Mutating a nanobody against an archaeal winged helix-turn-helix protein

The target is an ArnR1-like winged helix-turn-helix domain-containing protein from Archaea, and the sequence used here may cover just one domain of it.

Target sequence: MSLEFLTRSDVREILFELMWGDRFVRDLKTKTSSDDEFIEIKKRLLEDELVYDLRGDNNSPYLSLTDKGVAIVNRLYEVERILEGEDIDAD

Starting nanobody: EVQLVESGGGLVQPGGSLRLSCAASGFTFSRYIMGWFRQAPGQEREFVALIAVTVGMTDYSDSARGRFTISRDNAKNTVYLQMNSLKPEDTGVYFCAARDRHGLAREGDFDYWGQGTQVTVSS

A model of the two together, with the target as the first chain:
Amino acid sequence: MSLEFLTRSDVREILFELMWGDRFVRDLKTKTSSDDEFIEIKKRLLEDELVYDLRGDNNSPYLSLTDKGVAIVNRLYEVERILEGEDIDAD
Amino acid sequence: EVQLVESGGGLVQPGGSLRLSCAASGFTFSRYIMGWFRQAPGQEREFVALIAVTVGMTDYSDSARGRFTISRDNAKNTVYLQMNSLKPEDTGVYFCAARDRHGLAREGDFDYWGQGTQVTVSS
């Protein structure tokens, strides 16, 4: 049931941010209402294989999109553009 | 070897339009975030527009938003900047830039830069 999860604004903000590059967990937490919410979101993203959970300098955790994650975000972004009135071919 | 080659600059009157192109080679284009930056004489290089690896996911500076459109054609390894309603303040050298989507790159940290194309908006 991951589609309902992907409709959450905090989830989409995290995923859209990751399209601009890998991000430290500390920077992604600011997009959620609490650390507990972020932990749950990260767990779901990992279970669905949308992200890698990696370690940077000083063992600082960061997230990186998988190829599956990129494919999902591409479709989410296109849907948002359509809903906002973007002119598209309905194929 | 990586190359980014800008073209399409020139002299244009205020209110006019230009379309810049940046042909890329030497890397897997579809994996790179692409951007346009500009620099006027005596000024620091400034952000104009970015486009992610996904089609249509873009970001703009406040001065560009609503007037400029960044786009990409992955089949042609080319990124474009459509510039409309040009103003004298838009005068400068416009640079194409590329950044790998993987890695902890900060905004503004780009791996590759073109040589630039001159845009002059003069009445």

The site on the target combines helical residues, including F16, M19, W20, D67, V70, N74 and Y77, with a loop running from G21 to F24 and the strand residue Y62. The nanobody surrounds target W20 with side chains from CDR1 and CDR2, while CDR3 lies along the target's loop. Numbering is sequential along each chain and follows no antibody scheme.

Every structure and every effect on binding below is computed, not measured. Each variant is made from the best design so far, called the reference, and compared with it. Mutations are always in the nanobody.

1. What does L50→F + V53→W + R101→L do? L50 rests against target W20, V53 grazes target M19 and V70, and R101 forms a salt bridge with target D67. Result: predicted affinity is lower. The variant cannot be placed on the target with confidence, so its contacts are unknown. Extra bulk in CDR2 and loss of the charge pair are both plausible causes.

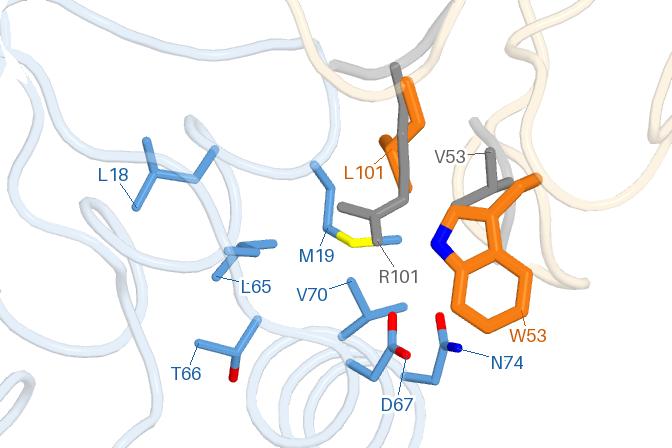
R101→L and V53→W near target M19, D67 and V70, with old side chains gray, new ones orange and target residues blue. Each close-up shows one of several predicted models, with close polar atoms joined by dashes; some don't hold up in repeat predictions, and the text doesn't count them.

2. How does T54→V + T58→A + G103→S fare? T54 touches target M19 and hydrogen-bonds to target N74, T58 skims target W20 and Y77, and the G103 backbone bonds to target D22. Result: predicted affinity is about the same, and the reference stays. V54 trades its hydrogen bond for packing against target N74, while S103 keeps only the backbone-to-backbone bond to target D22. The lost bonds may matter little, or small effects may cancel.

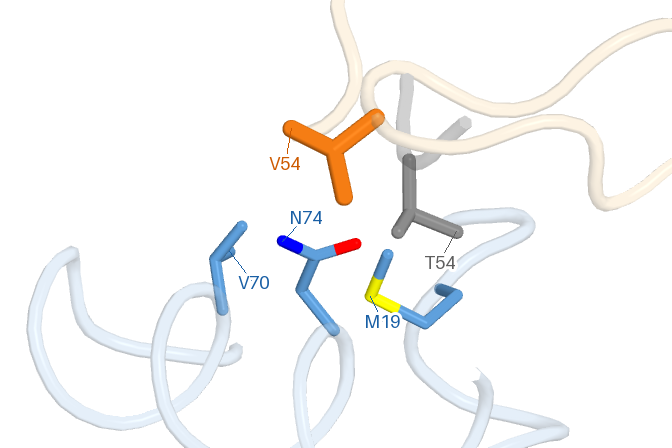
T54→V beside target M19, V70 and N74.

3. What about I33→E + I51→M + R101→K? I33 sits against target W20, I51 only brushes it, and R101 pairs with target D67. Result: the combination is predicted to diminish binding. No reliable complex emerges. A carboxylate may be costly in the nonpolar cluster around the tryptophan, and lysine keeps arginine's charge without its hydrogen-bonding geometry.

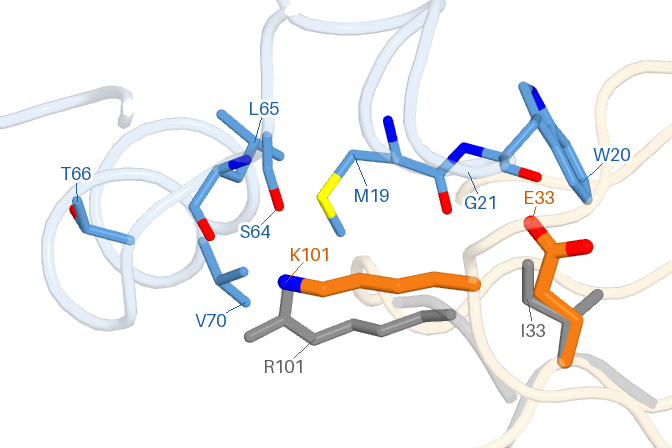
R101→K and I33→E overlaid on the earlier pose, near target W20, L65 and V70.

4. What happens with A52→M alone? The methyl group of A52, in CDR2, lies against target W20. Result: predicted affinity is far lower. The model no longer settles on a binding mode. Alanine already reaches the tryptophan, so there is probably no room for a longer side chain.

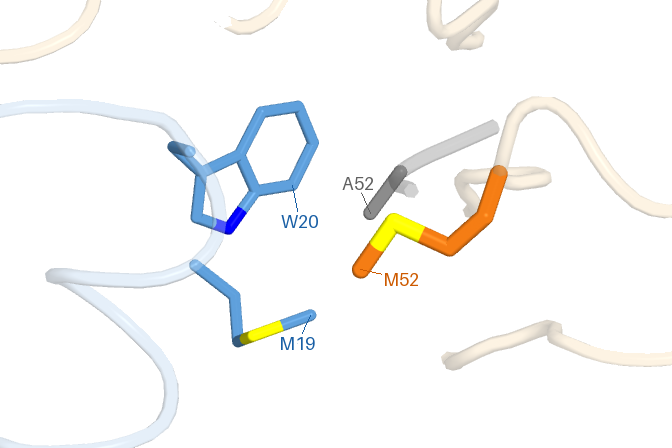
A52→M beside target M19 and W20.

5. And I33→L alone? I33, in CDR1, also flanks target W20. Result: predicted binding is essentially unchanged, and the mutation is not kept. Leucine makes the same contact, suggesting that either branching pattern suits this nonpolar position.

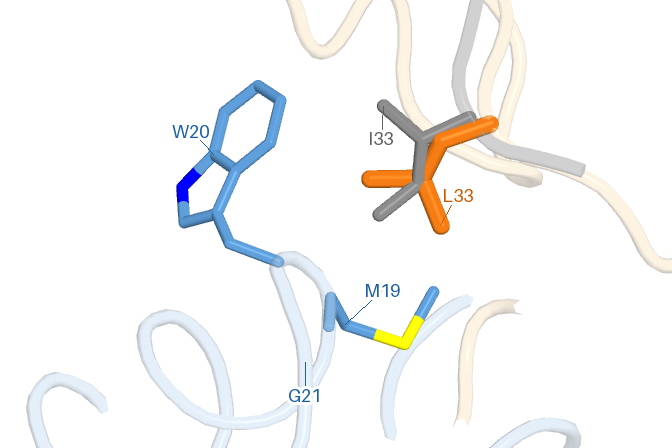
I33→L next to target M19, W20 and G21.

6. What comes of V55→P + T58→A + L104→F? V55 lightly touches target Y77 and R81, T58 skims target W20 and Y77, and L104 lies across target D22, R23, F24 and Y62. Result: the set is predicted to boost binding and becomes the reference. F104 meets target D22, F24 and Y62, and its backbone bonds to target R23. Nearby, nanobody H102 gains a hydrogen bond to target D22, while P55 and A58 remain peripheral. A ring beside two target aromatics is an appealing explanation, though the mutations are not separated.

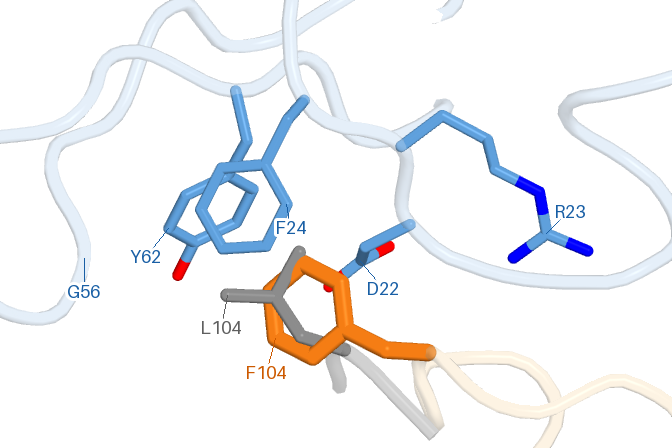
L104→F among target D22, R23, F24 and Y62.

7. How does A52→W + R101→T + F104→N compare? A52 adjoins target W20, R101 bonds to target D67 and the backbone of target L65, and F104 contacts target F24 and Y62. Result: this is computed to be strongly unfavorable. There is no trustworthy pose to inspect. Crowding at position 52 would echo variant 4, but the salt bridge and the aromatic ring are removed too.

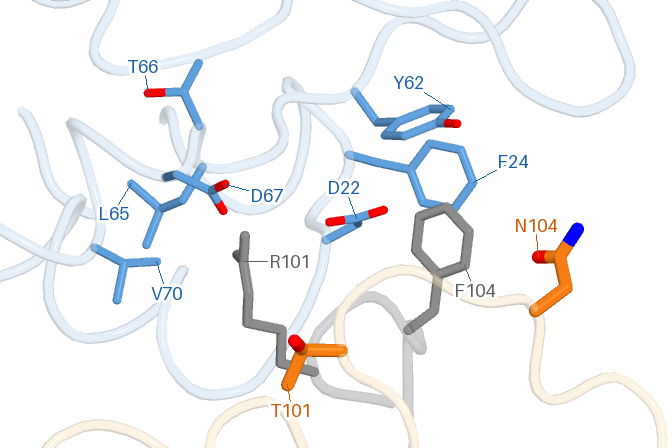
R101→T and F104→N overlaid on the earlier pose, with target F24, Y62 and D67.

8. What does the charge reversal R106→D do? In the reference, this CDR3 arginine forms a salt bridge with target E17 and leans on target W20, while lying near the positive target R23. Result: predicted affinity is lower. D106 makes no lasting contact, and nanobody H102 and F104 lose their hydrogen bonds to the target loop. Arginine's reach and charge apparently outweigh any repulsion, and may help position CDR3.

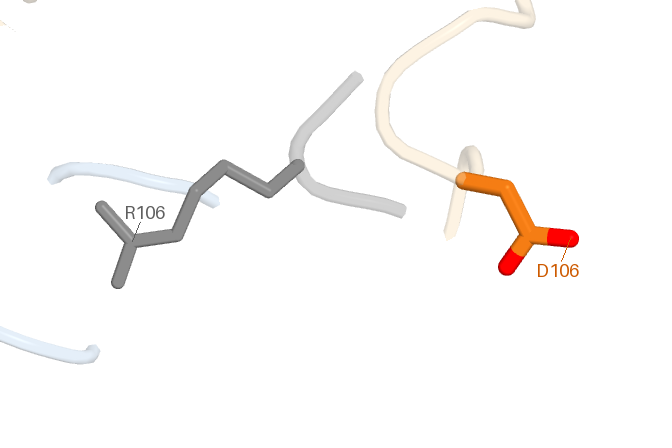
R106→D, with the old nanobody overlaid on the new pose.

9. Where does I51→Y + M57→Y + R101→L lead? I51 brushes target W20, M57 nestles among target F16, M19, W20 and Y77, and R101 engages target L65, D67 and V70. Result: it is predicted to diminish binding greatly. Both tyrosines keep their predecessors' partners, whereas L101 gives up the polar bonds and touches target M19. Losing the arginine is a likely contributor, although the larger rings may also fit poorly.

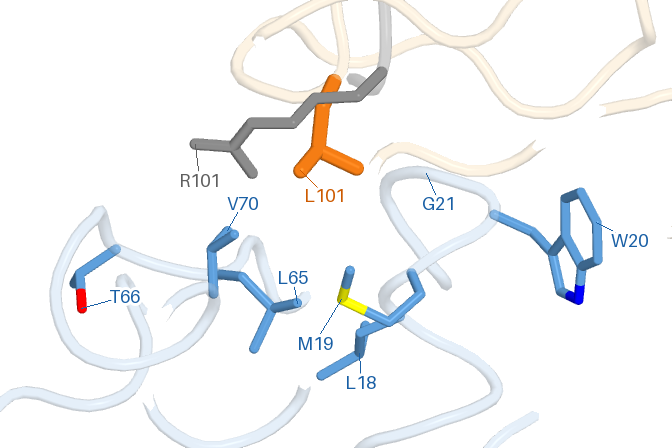
R101→L near target M19, L65 and V70.

10. What follows from F104→L + A105→S + R106→Q? F104 lies against target D22, F24 and Y62, A105 grazes target W20, and R106 pairs with target E17. Result: the change is computed to be unfavorable. L104 still covers the same patch, but neither S105 nor Q106 holds onto the target. As in variant 8, the missing arginine could be responsible.

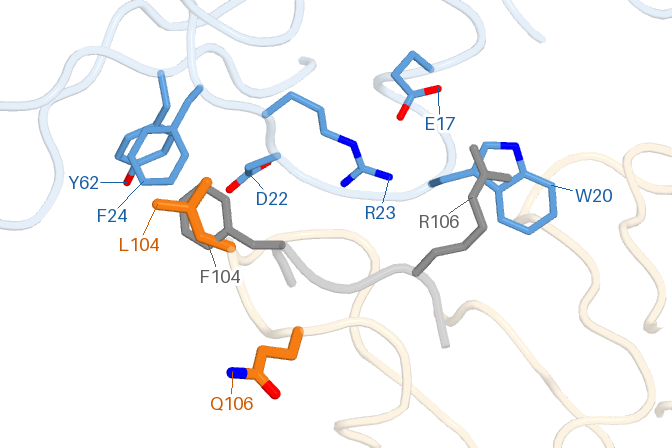
F104→L and R106→Q with target E17, W20, F24 and Y62.

11. How about A52→L + M57→I + F104→L? A52 and M57 both border target W20, and F104 meets target F24 and Y62. Result: predicted affinity is much lower. The nanobody's placement becomes uncertain. The starting design binds in the model with leucine at 104, so suspicion falls on CDR2, especially on another enlargement of A52.

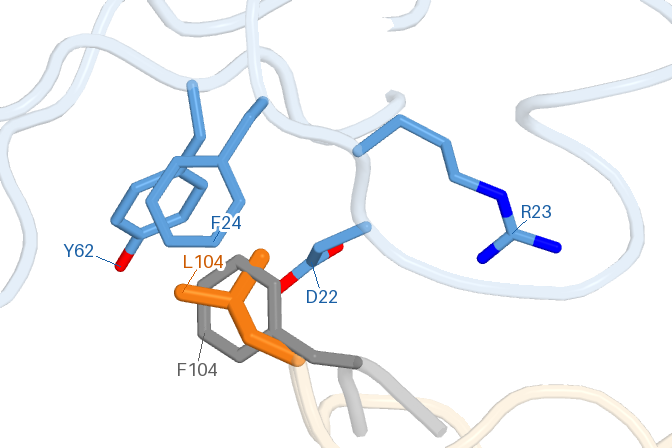
F104→L beside target D22, R23, F24 and Y62.

12. What is the effect of R31→A + V53→P + R106→A? Here R31 forms a salt bridge with target D67, V53 skims target M19 and V70, and R106 pairs with target E17. Result: these mutations are predicted to diminish binding. P53 settles against target M19, but neither alanine keeps a contact. The extra packing probably cannot repay the lost charge pairs.

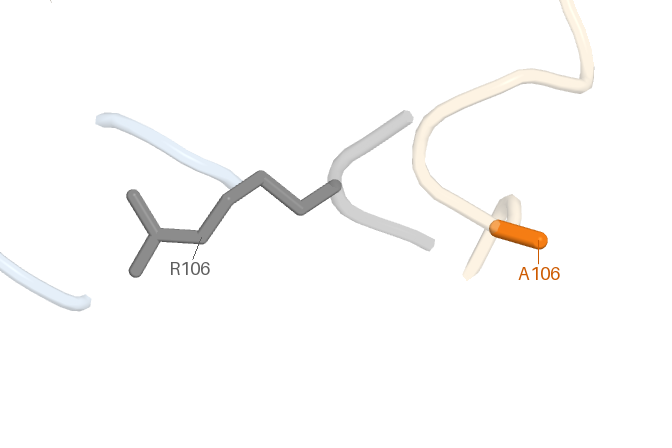
R106→A, with the old nanobody placed on the new pose.

13. How does T54→I + R99→L + R106→G turn out? T54 hydrogen-bonds to target N74 and touches target Y77, R99 bonds to the backbone of target W20, and R106 pairs with target E17. Result: predicted affinity is lower. I54 contacts target M19, V73, N74 and Y77, while L99 and G106 are disengaged. Removing the arginines is the likely cost.

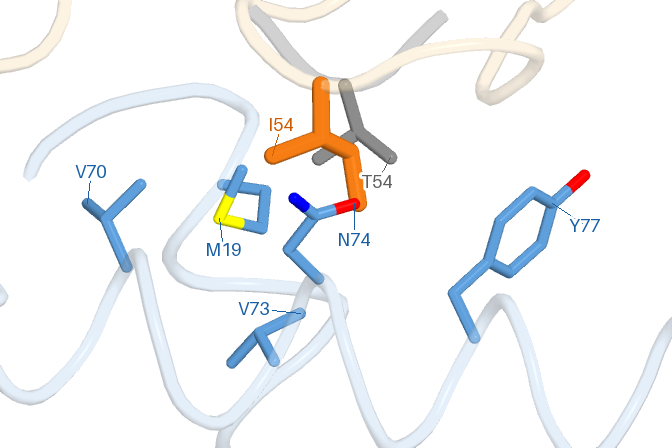
T54→I among target M19, V73, N74 and Y77.

14. What does T54→I do by itself? T54 again starts out against target N74 and Y77. Result: predicted affinity is higher, and this becomes the reference. Isoleucine gives up the hydrogen bond but adds target M19 and V73 to its neighbors. Valine in variant 2 does not reach target V73, so the extra carbon may fill this largely nonpolar patch better. In variant 13, the accompanying mutations evidently mask the gain.

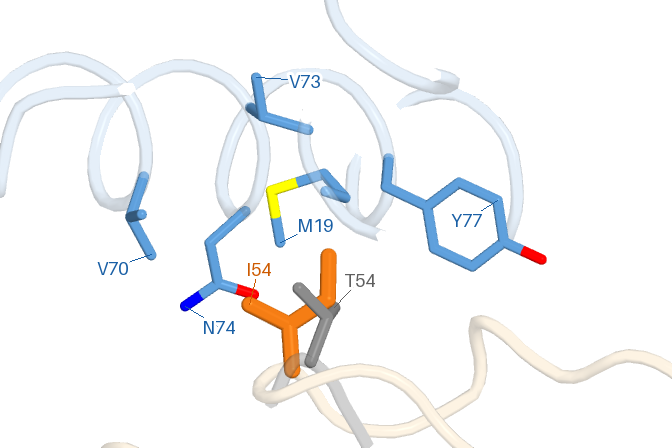
T54→I facing target M19, V70, V73, N74 and Y77.

15. What happens with G56→M + R99→M + F104→N? The backbone of nanobody G56 bonds to target Y77, R99 bonds to the backbone of target W20, and F104 covers target D22, F24 and Y62. Result: the trio is computed to be highly unfavorable. M56 touches target Y77 and R81 without the hydrogen bond, M99 hardly reaches target W20, and N104 has no stable partner. Weakening several attachment points at once probably explains the size of the drop.

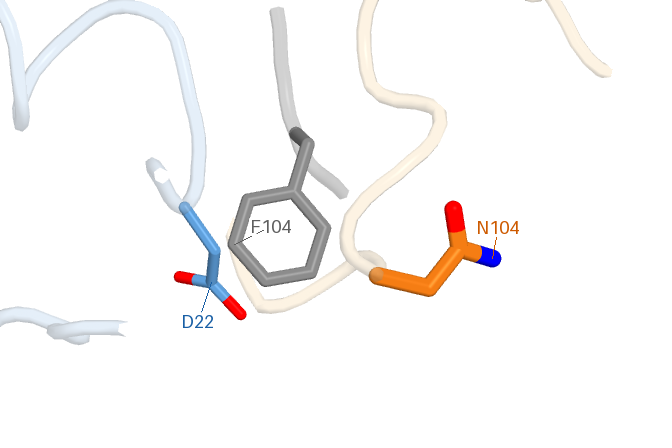
F104→N near target D22, with the old nanobody overlaid on the new pose.

16. What about G103→S + A105→P + G108→E, all in CDR3? G103 shares a backbone hydrogen bond with target D22, A105 grazes target W20 and R23, and G108 has no regular partner. Result: the combination is predicted to boost binding and is carried forward as the reference. S103 preserves the backbone bond, P105 fits against target D22, R23, F24 and Y62, and E108 forms a salt bridge with target R23. Nanobody F104 shifts from target D22 to target G56. Proline's packing and rigidity may help, as may the new charge pair, but their shares are unknown.

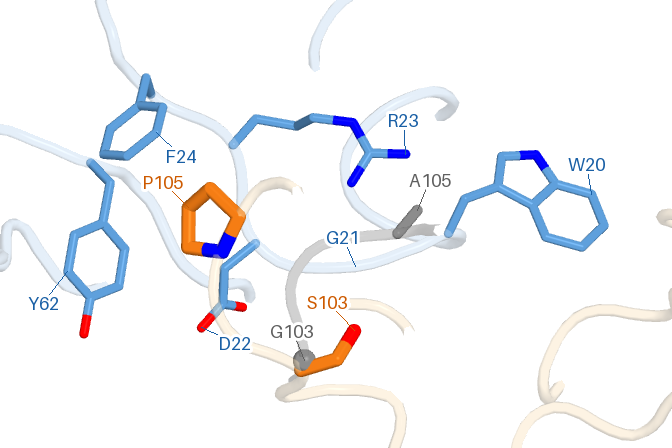
A105→P and G103→S by target D22, R23, F24 and Y62, with the old nanobody overlaid on the new pose.

17. How does I33→L + D100→H + D111→K fare? I33 contacts target W20, while neither aspartate consistently touches the target. Result: predicted affinity is lower. L33 keeps its contact, and H100 and K111 gain none. Neighboring contacts shift, but they do not clearly explain the outcome. Replacing the acidic residues might alter the shape or charge balance of CDR3.

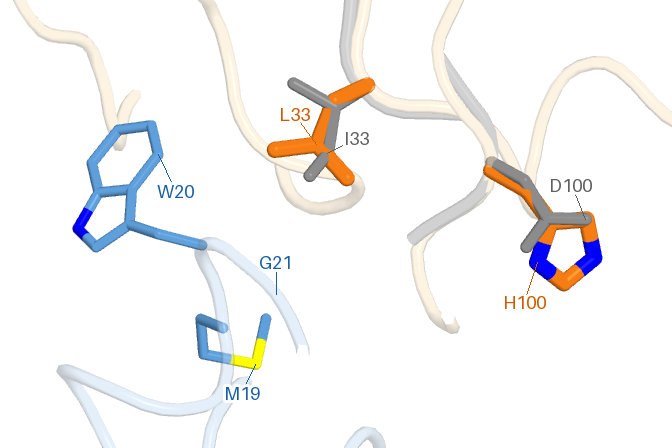
I33→L and D100→H with target M19, W20 and G21.

18. What does R31→N + I33→L + D109→N do? I33 rests on target W20, and in this reference neither R31 nor D109 has a persistent target contact. Result: predicted affinity is little changed, so the reference stands. L33 retains the tryptophan contact and both asparagines stay unengaged, consistent with a tolerant set of substitutions.

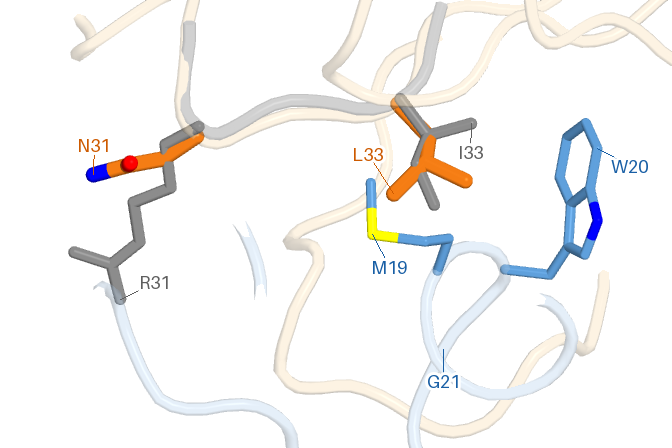
I33→L and R31→N with target M19, W20 and G21.

The best design overall is variant 16, which carries T54→I + V55→P + T58→A + G103→S + L104→F + A105→P + G108→E. Its predicted affinity is far higher than that of the starting nanobody, and its interface is modelled with confidence.

Final sequence: EVQLVESGGGLVQPGGSLRLSCAASGFTFSRYIMGWFRQAPGQEREFVALIAVIPGMADYSDSARGRFTISRDNAKNTVYLQMNSLKPEDTGVYFCAARDRHSFPREEDFDYWGQGTQVTVSS

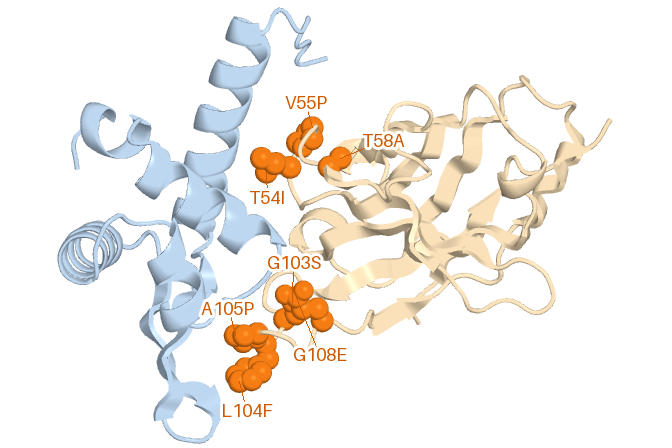
The final complex, with the target pale blue, the nanobody pale orange and side chains that differ from the start as orange spheres.

So what does this target want? The predictions favor a close-fitting, mostly nonpolar cradle for target W20, built from nanobody I33, L50, A52 and M57, with leucine also accepted at 33. Beside it, they prefer isoleucine to threonine at nanobody position 54, where it reaches target M19, V73, N74 and Y77.

In CDR3, they favor an aromatic F104 and a compact P105 against target F24 and Y62, plus an acidic E108 facing target R23, although these gains come only in combinations. Arginines supply the polar anchors. R99 bonds to the backbone of target W20, R101 pairs with target D67, and R106 pairs with target E17 or, in the final model, target D27. Of these, only R106 is tested alone.

The predictions argue most strongly against enlarging nanobody A52. They also disfavor every variant that replaces one of those arginines, puts glutamate at 33 or puts asparagine at 104, and they suggest caution with nanobody D100 and D111 despite their lack of steady target contacts.